# Substitutions in a nanobody against a NADAR domain-containing protein

The surface this nanobody covers on its target, a NADAR domain-containing protein, is a short run of loop and helix where a proline and a leucine lie among polar and charged residues. All structures and binding effects here are computed, and none has been tested by experiment.

Target sequence: MSEAEQQRFTFFWQAHSPFSQWHPSDFTVDGVRYVCAEQYMMAGKARLFGDNEALASILSSKSPKTHKALGRKVRDFDNTRWEKARERIVYEGNRAKFTQSPELLKALLATAGTELVEASPVDRIWGVGLDEEDPRILHPAKWRGLNLLGKVLTKLREDLLAEGVTEASSAES

Starting binder sequence: DVQLVESGGGLVQPGGSLRLSCAASESIFNKKLIAWYRQGPGEQRELVAVISSKGKTDYADSVKGRFTISRDNAKNMVYLLMSNLRPEDTAVYYCNRVNSNPWGQGTQVTVSS

Structure prediction before any mutation:
């Protein structure tokens, strides 16, 4: 039996995983080059709140740690506005990331049939608040976080499959 | 790749007890999650109990309070103690590392009067 047939979840966490916001990934959106999905997300946050100084600093940095730190300092932050926009922003960045690299696209499509789950013991928004060694991670009703990143990536994969993007048709991605 | 072999199944009356054993071909000390699953006739395989390398456990609601998973890292063993067995517990029982292949042959548990 194949691993994909017996697996309901694809767990990921930390920068070594292609699904992490911190994974090195070179992509372009609207003529702007990014070095990881975290940079795109934090640039989108700075744009949302009109903080051009933070935006310039985020775009000039290559470090996801720095991107995150600068995103925390975005001026005129309003949590309600951020919560309404963040999933779209993360989706847009990850769509560019995964469709502009054949290697990353292949990795994403290979997860078909599973739900992607960020197994972060500390992130209760983007992850599930449990690491992959916690038995509760196997039961979604017991998750301690929203898994927004896992949900966005799962939706992105399904959208790409519905658009006819497959391993056989991925040559144009 | 660790081979896991199930044993200890058999025929038991309702209300009875059995202990299933899961023997590893090599050390499972660093394995993340080890679980028992079961599959009844014509049914999908379902998770029954899980244990972490540090001994944290969780159970399916249908067996909670009746089944106990445990491990002995020195012996490369994982156990499932099944108490107060019911006819609906009849299934082939498998142990495996979570998200791992291949599956073993399993061990049959039949609960019947």
């Amino acid at each position: 039996m194949s691993e994909a047939e017996q697996q309901r979840f694809t767990f990921f966490w930390q920068a070594h995983s292609p699904f992490s916001q911190w994974h090195p990934s070179d992509f372009t959106v609207d003529g702007v080059r990014y070095v990881c999905a975290e940079q795109y997300m934090m640039a989108g946050k700075a744009r949302l709140f009109g903080d051009n100084e933070a935006l310039a600093s985020i775009l000039s940095s290559k470090s996801p740690k720095t991107h995150k730190a600068l995103g925390r300092k975005v001026r005129d932050f309003d949590n309600t506005r951020w919560e309404k926009a963040r999933e779209r922003i993360v989706y847009e960045g990850n769509r560019a990331k995964f469709t502009q690299s054949p290697e990353l696209l292949k990795a994403l499509l290979a997860t078909a049939g599973t739900e992607l789950v960020e197994a972060s013991p500390v992130d209760r928004i983007w992850g599930v608040g449990l690491d992959e060694e916690d038995p509760r991670i196997l039961h979604p009703a017991k998750w301690r976080g929203l898994n927004l990143l896992g949900k966005v990536l799962t939706k992105l994969r399904e959208d790409l499959l519905a658009e006819g993007v497959t391993e056989a048709s991925s040559a144009e991605s | 790749d660790v081979q896991l072999v199930e044993s200890g199944g058999g025929l038991v009356q309702p209300g009875g007890s059995l202990r299933l054993s899961c023997a590893a071909s090599e050390s499972i000390f660093n394995k993340k999650l080890i679980a028992w699953y079961r599959q009844g006739p014509g049914e999908q395989r379902e998770l029954v109990a899980v244990i972490s390398s540090k001994g944290k456990t969780d159970y399916a609601d249908s067996v909670k309070g009746r089944f106990t998973i445990s491990r002995d890292n020195a012996k490369n063993m994982v156990y499932l103690l099944m108490s107060n067995l019911r006819p609906e517990d009849t299934a082939v029982y498998y142990c495996n590392r979570v998200n791992s292949n291949p599956w073993g042959q399993g061990t049959q548990v039949t609960v019947s009067s």

Residues are numbered sequentially along each chain, without an antibody scheme. In the starting model, binder L33, L47, V50, S52, K56 and V98 gather around target P135 and L138, flanked by polar contacts from binder S53 and D58. Each mutant is compared with the parent sequence, the best design up to that point.

1. Is the interaction with the target likely to be reinforced by L33V+D58N? Result: No, likely undermined. Binder L33 in CDR1 rests against target E133, P135 and L138, while D58 in CDR2 hydrogen bonds to target H139 and forms a salt bridge with K142. The mutant has no reliably modeled position on the target. Valine's shorter reach, asparagine's lack of charge, or both could be responsible.

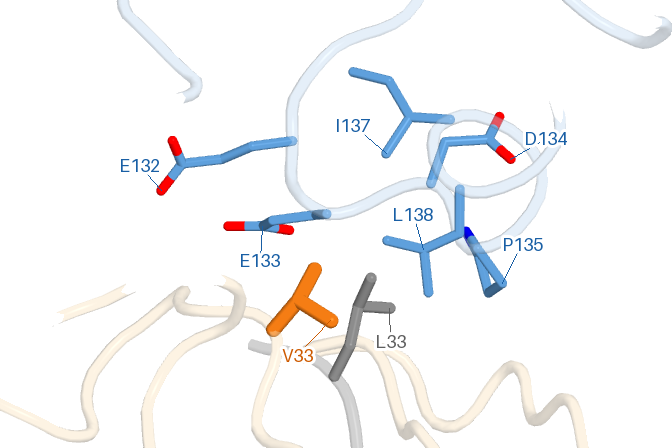
L33V, with the old side chain in gray, the new one in orange, and target residues including E133, P135 and L138 in blue. Only one of the repeated predictions is pictured each time, with dashes for its possible hydrogen bonds; only those that persist from model to model count as bonds in the text.

2. Is D58I+N99D harmful or helpful to the complex with the target? Result: Harmful, by prediction. Isoleucine cannot reproduce the polar bonds of binder D58 to target H139 and K142. Binder N99 in CDR3, which only grazes target Q7, F9 and F11, gains a negative charge. The mutant's placement is uncertain, so blaming the lost bonds is an inference.

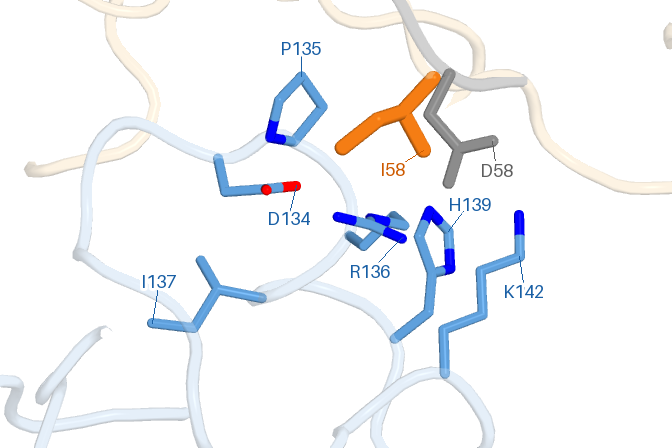
D58I, laid onto the parent's pose, near target H139 and K142.

3. True or false: with L33F+N101Y, the binder no longer binds the target as well as the parent sequence. Result: True, it is predicted to bind less well. No dependable complex emerges. Phenylalanine may be too bulky for the place binder L33 occupies beside target P135 and L138. Binder N101 in CDR3 has no steady contact to lose, though tyrosine there could also interfere.

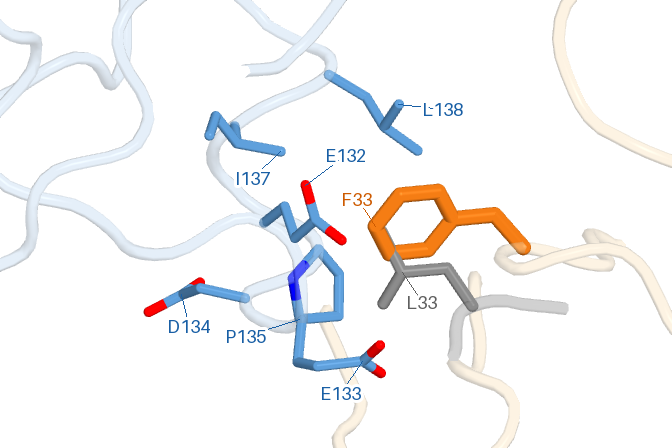
L33F beside target E133, P135 and L138.

4. Would D58V+N99I hurt how this binder sticks to the target? Result: Yes, it is predicted to hurt. Two polar binder side chains become branched hydrocarbons, and the model settles on no clear arrangement. Valine cannot pair with target H139 or K142 as aspartate does, and isoleucine near target F9 and F11 apparently does not compensate.

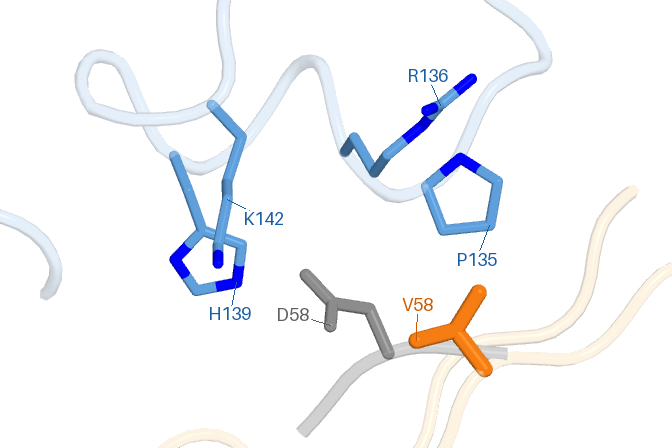
D58V with target P135, R136, H139 and K142.

5. Relative to the parent sequence, would K32R+S53I be expected to raise or lower binding to the target? Result: Lower it, most likely. Binder K32 in CDR1 only brushes target E132 and E133, and arginine keeps its charge. S53I in CDR2 removes a hydroxyl where the binder hydrogen bonds to target E133. That seems the likelier cost, although the new contacts cannot be read reliably.

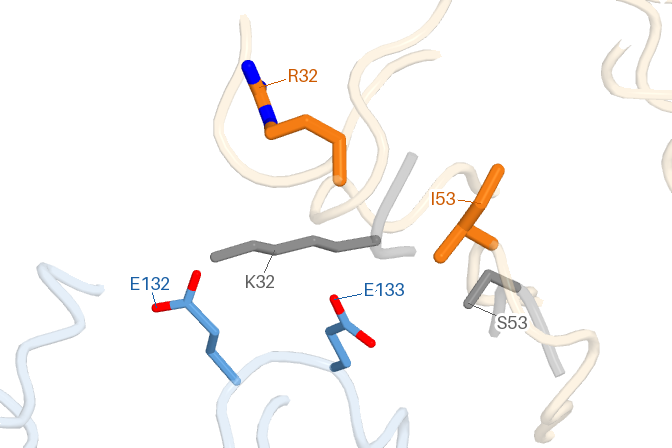
K32R+S53I next to target E132 and E133.

6. Does S52L+N101D hurt or help binding to the target? Result: It hurts, according to the prediction. The small binder S52 in CDR2 sits against target P135, while binder N101 has no lasting partner. The mutant cannot be placed with confidence, but leucine plausibly crowds the rigid proline ring. The added charge has no separate test.

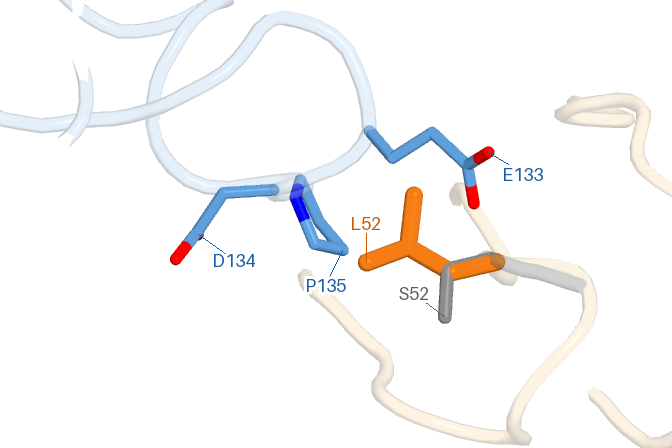
S52L, laid onto the parent's pose, beside target E133, D134 and P135.

7. Is the interaction with the target likely to be reinforced by N99M+N101W? Result: No, it is likely weakened. These CDR3 asparagines offer little contact, with only binder N99 skimming target Q7, F9 and F11. Larger hydrophobic groups could in principle suit the phenylalanines, yet no convincing complex forms in the model. The contacts do not explain the loss.

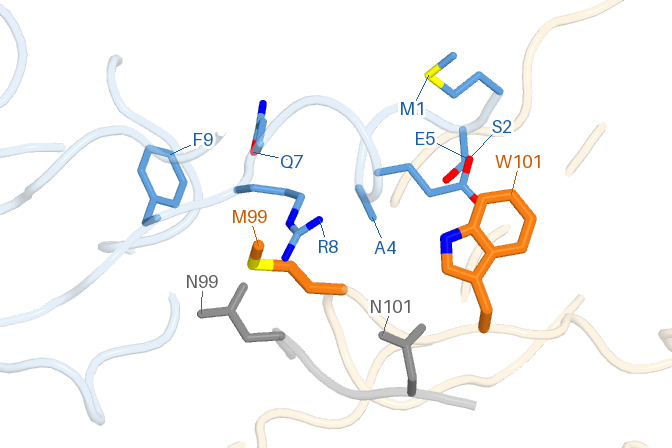
N99M+N101W with target residues including E5, Q7, R8 and F9.

8. Is K32L+K56R harmful or helpful to the complex? Result: It is expected to be harmful. Binder position 32 loses its positive charge near the acidic target E132 and E133. In CDR2, binder K56, which leans on target P135, acquires a broader charged tip. Weaker attraction or a poorer fit could matter, but the mutant's geometry is unresolved.

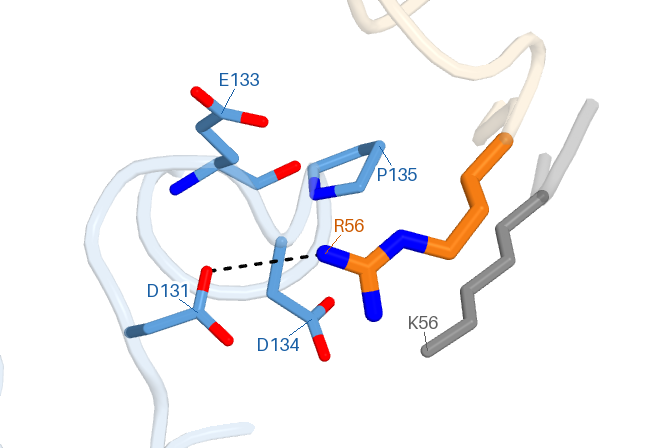
K56R near target D131, E133, D134 and P135.

9. True or false: with V50Y+N101R, the binder no longer holds the target as well as the parent sequence. Result: True, its computed binding is weaker. Binder V50 in CDR2 nestles against target P135 and L138, where a tyrosine ring may not fit. Arginine replaces the unengaged binder N101. Without a trustworthy model of the complex, crowding remains a hypothesis.

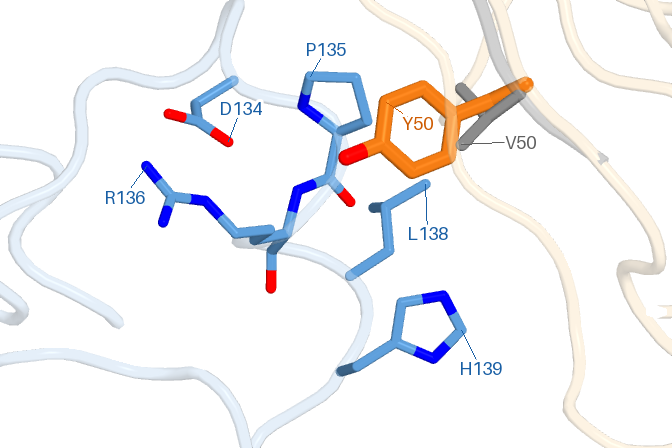
V50Y, laid onto the parent's pose, by target P135, L138 and H139.

10. Would T57I+D58G hurt how this binder sticks to the target? Result: Yes, it is expected to hurt. Binder T57 in CDR2 makes only glancing contact with target P135. Glycine next door deletes the carboxylate that engages target H139 and K142 and may loosen the backbone. This is a plausible cause, though the mutant has no well-defined bound position.

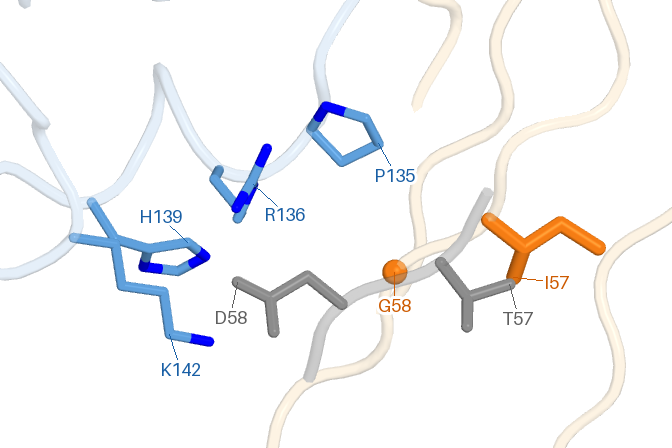
T57I+D58G with target P135, R136, H139 and K142.

11. Relative to the parent sequence, would V50T+S52G be expected to raise or lower binding? Result: Raise it, most likely. Binder T50 keeps the contact with target P135 but gives up L138, and G52 only skims E133 and P135. Binder L47 also loses target L138, while binder K56 approaches the like-charged target R136. These losses do not explain the gain; perhaps removing the serine side chain lets the binder settle differently. Both substitutions enter the parent sequence.

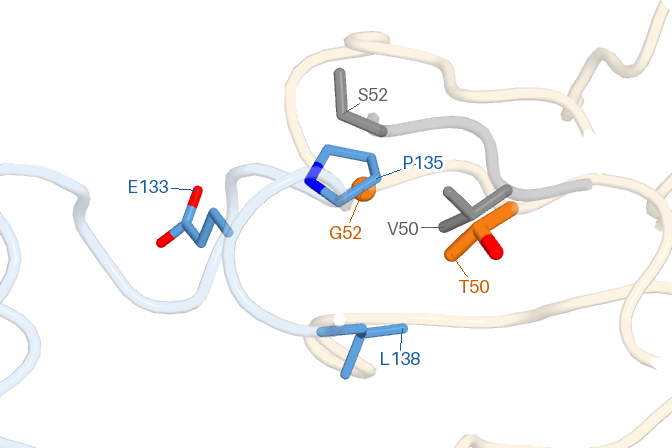
V50T+S52G beside target E133, P135 and L138.

12. Does K56L+N99Q hurt or help binding to the target? Result: It helps, by a large predicted margin. In the current parent, binder K56 forms a salt bridge with target D134 but lies near R136. Leucine keeps the packing against D134 and P135 while shedding both the bridge and the likely repulsion. Binder N99 by now touches target Q7 and hydrogen bonds to the backbone of Q7 and F9. The longer Q99 bonds to the backbone of target R8 and F9 and lies against Q7 and F9, and binder W103 gains contact with target E5. Either substitution could drive the improvement, and both are carried forward.

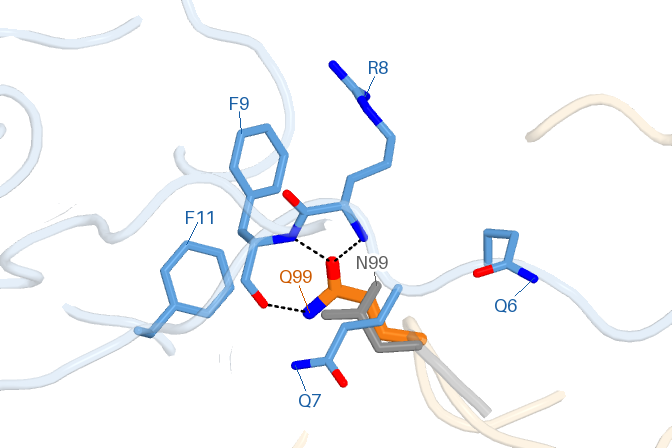
N99Q alongside target Q7, R8, F9 and F11.

13. Is the interaction with the target likely to be reinforced by L33Q+Y59F? Result: No, it is likely undermined severely. Binder L33 spans target E133, D134, P135 and L138. Glutamine still touches E133 and adds hydrogen bonds to the backbone of E132 and D134, but abandons P135 and L138. Binder position 59 in CDR2 has no steady contact before or after, which suggests that the new bonds are a poor trade for hydrophobic packing.

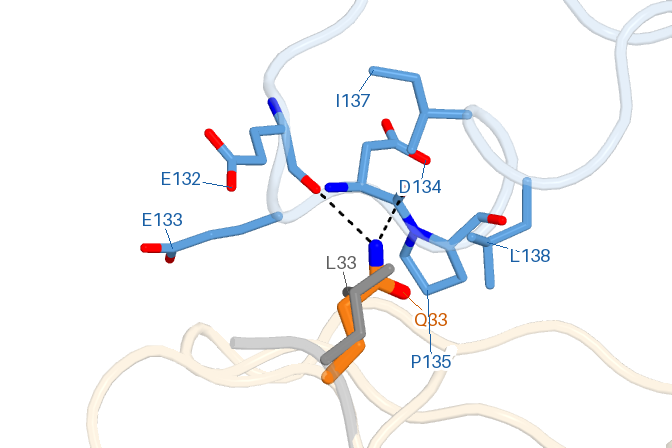
L33Q with target E132, E133, D134, P135 and L138.

14. Is N30G+N101E harmful or helpful to the complex? Result: Helpful, in the model. Binder position 30 in CDR1 has no stable contact in either form. Binder position 101 exchanges a faint touch on target E5 for one on M1. Binder Q99 loses its packing against target Q7 and its bond to the R8 backbone, and now bonds to R8 through its own backbone. These small shifts leave the cause unclear. Both substitutions join the parent sequence.

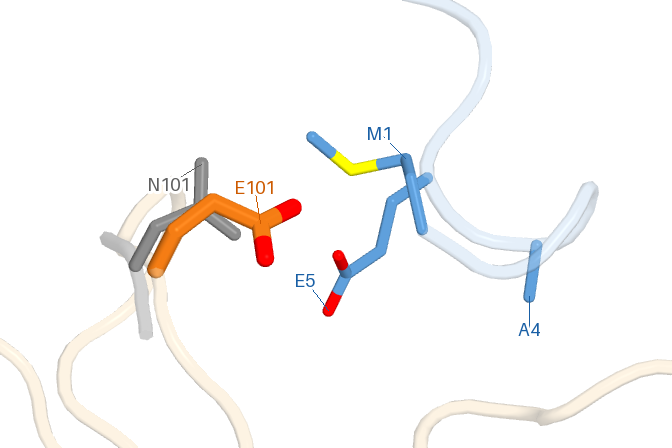
N101E near target M1, A4 and E5.

15. True or false: with G52Y+L56I, the binder no longer binds the target as well as the parent sequence. Result: True, it is predicted to bind far less well. Binder G52 lies just beside target E133 and P135, and binder L56 covers D134 and P135. The mutant yields no credible docked structure. Tyrosine may block the close approach, as suspected for S52L, although isoleucine's different branching could contribute.

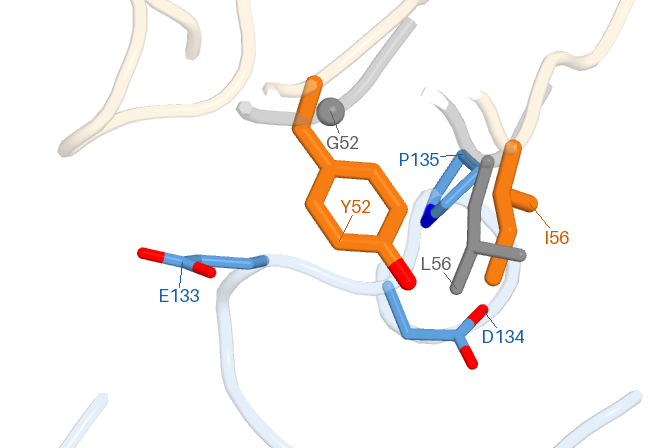
G52Y+L56I beside target E133, D134 and P135.

The best design overall is mutant 14, which carries N30G+V50T+S52G+K56L+N99Q+N101E and is predicted to bind far better than the starting nanobody.

Final binder sequence: DVQLVESGGGLVQPGGSLRLSCAASESIFGKKLIAWYRQGPGEQRELVATIGSKGLTDYADSVKGRFTISRDNAKNMVYLLMSNLRPEDTAVYYCNRVQSEPWGQGTQVTVSS

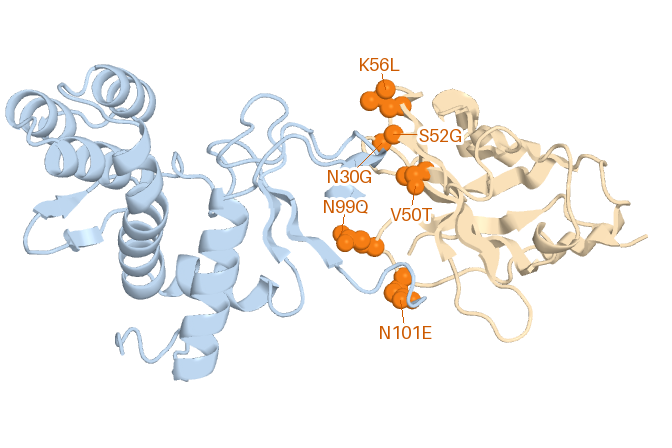
The whole final complex, with the target in pale blue, the binder in pale orange, and side chains that differ from the start as orange spheres.

What does this target want from a binder? Because all substitutions come in pairs, preferences at single positions are inferences. The predictions favor moderately sized aliphatic side chains over the target's nonpolar patch: binder L33 across P135 and L138, L56 on D134 and P135, and V98 on L138. Close to the proline they favor small residues, threonine at binder position 50 and glycine at 52.

Around that center, they favor polar partners. Binder D58 pairs with target H139 and K142, and every mutant replacing it fares worse. Binder S53 hydrogen bonds to target E133, which binder K31 also touches. Toward the target's N-terminus, binder Q99 bonds to the strand residues R8 and F9, and the backbone of binder framework residue R45 bonds to target S2. The predictions argue against bulky residues at binder positions 50 and 52, against giving up the hydroxyl at 53 or the carboxylate at 58, and against a shorter, aromatic or polar replacement for L33.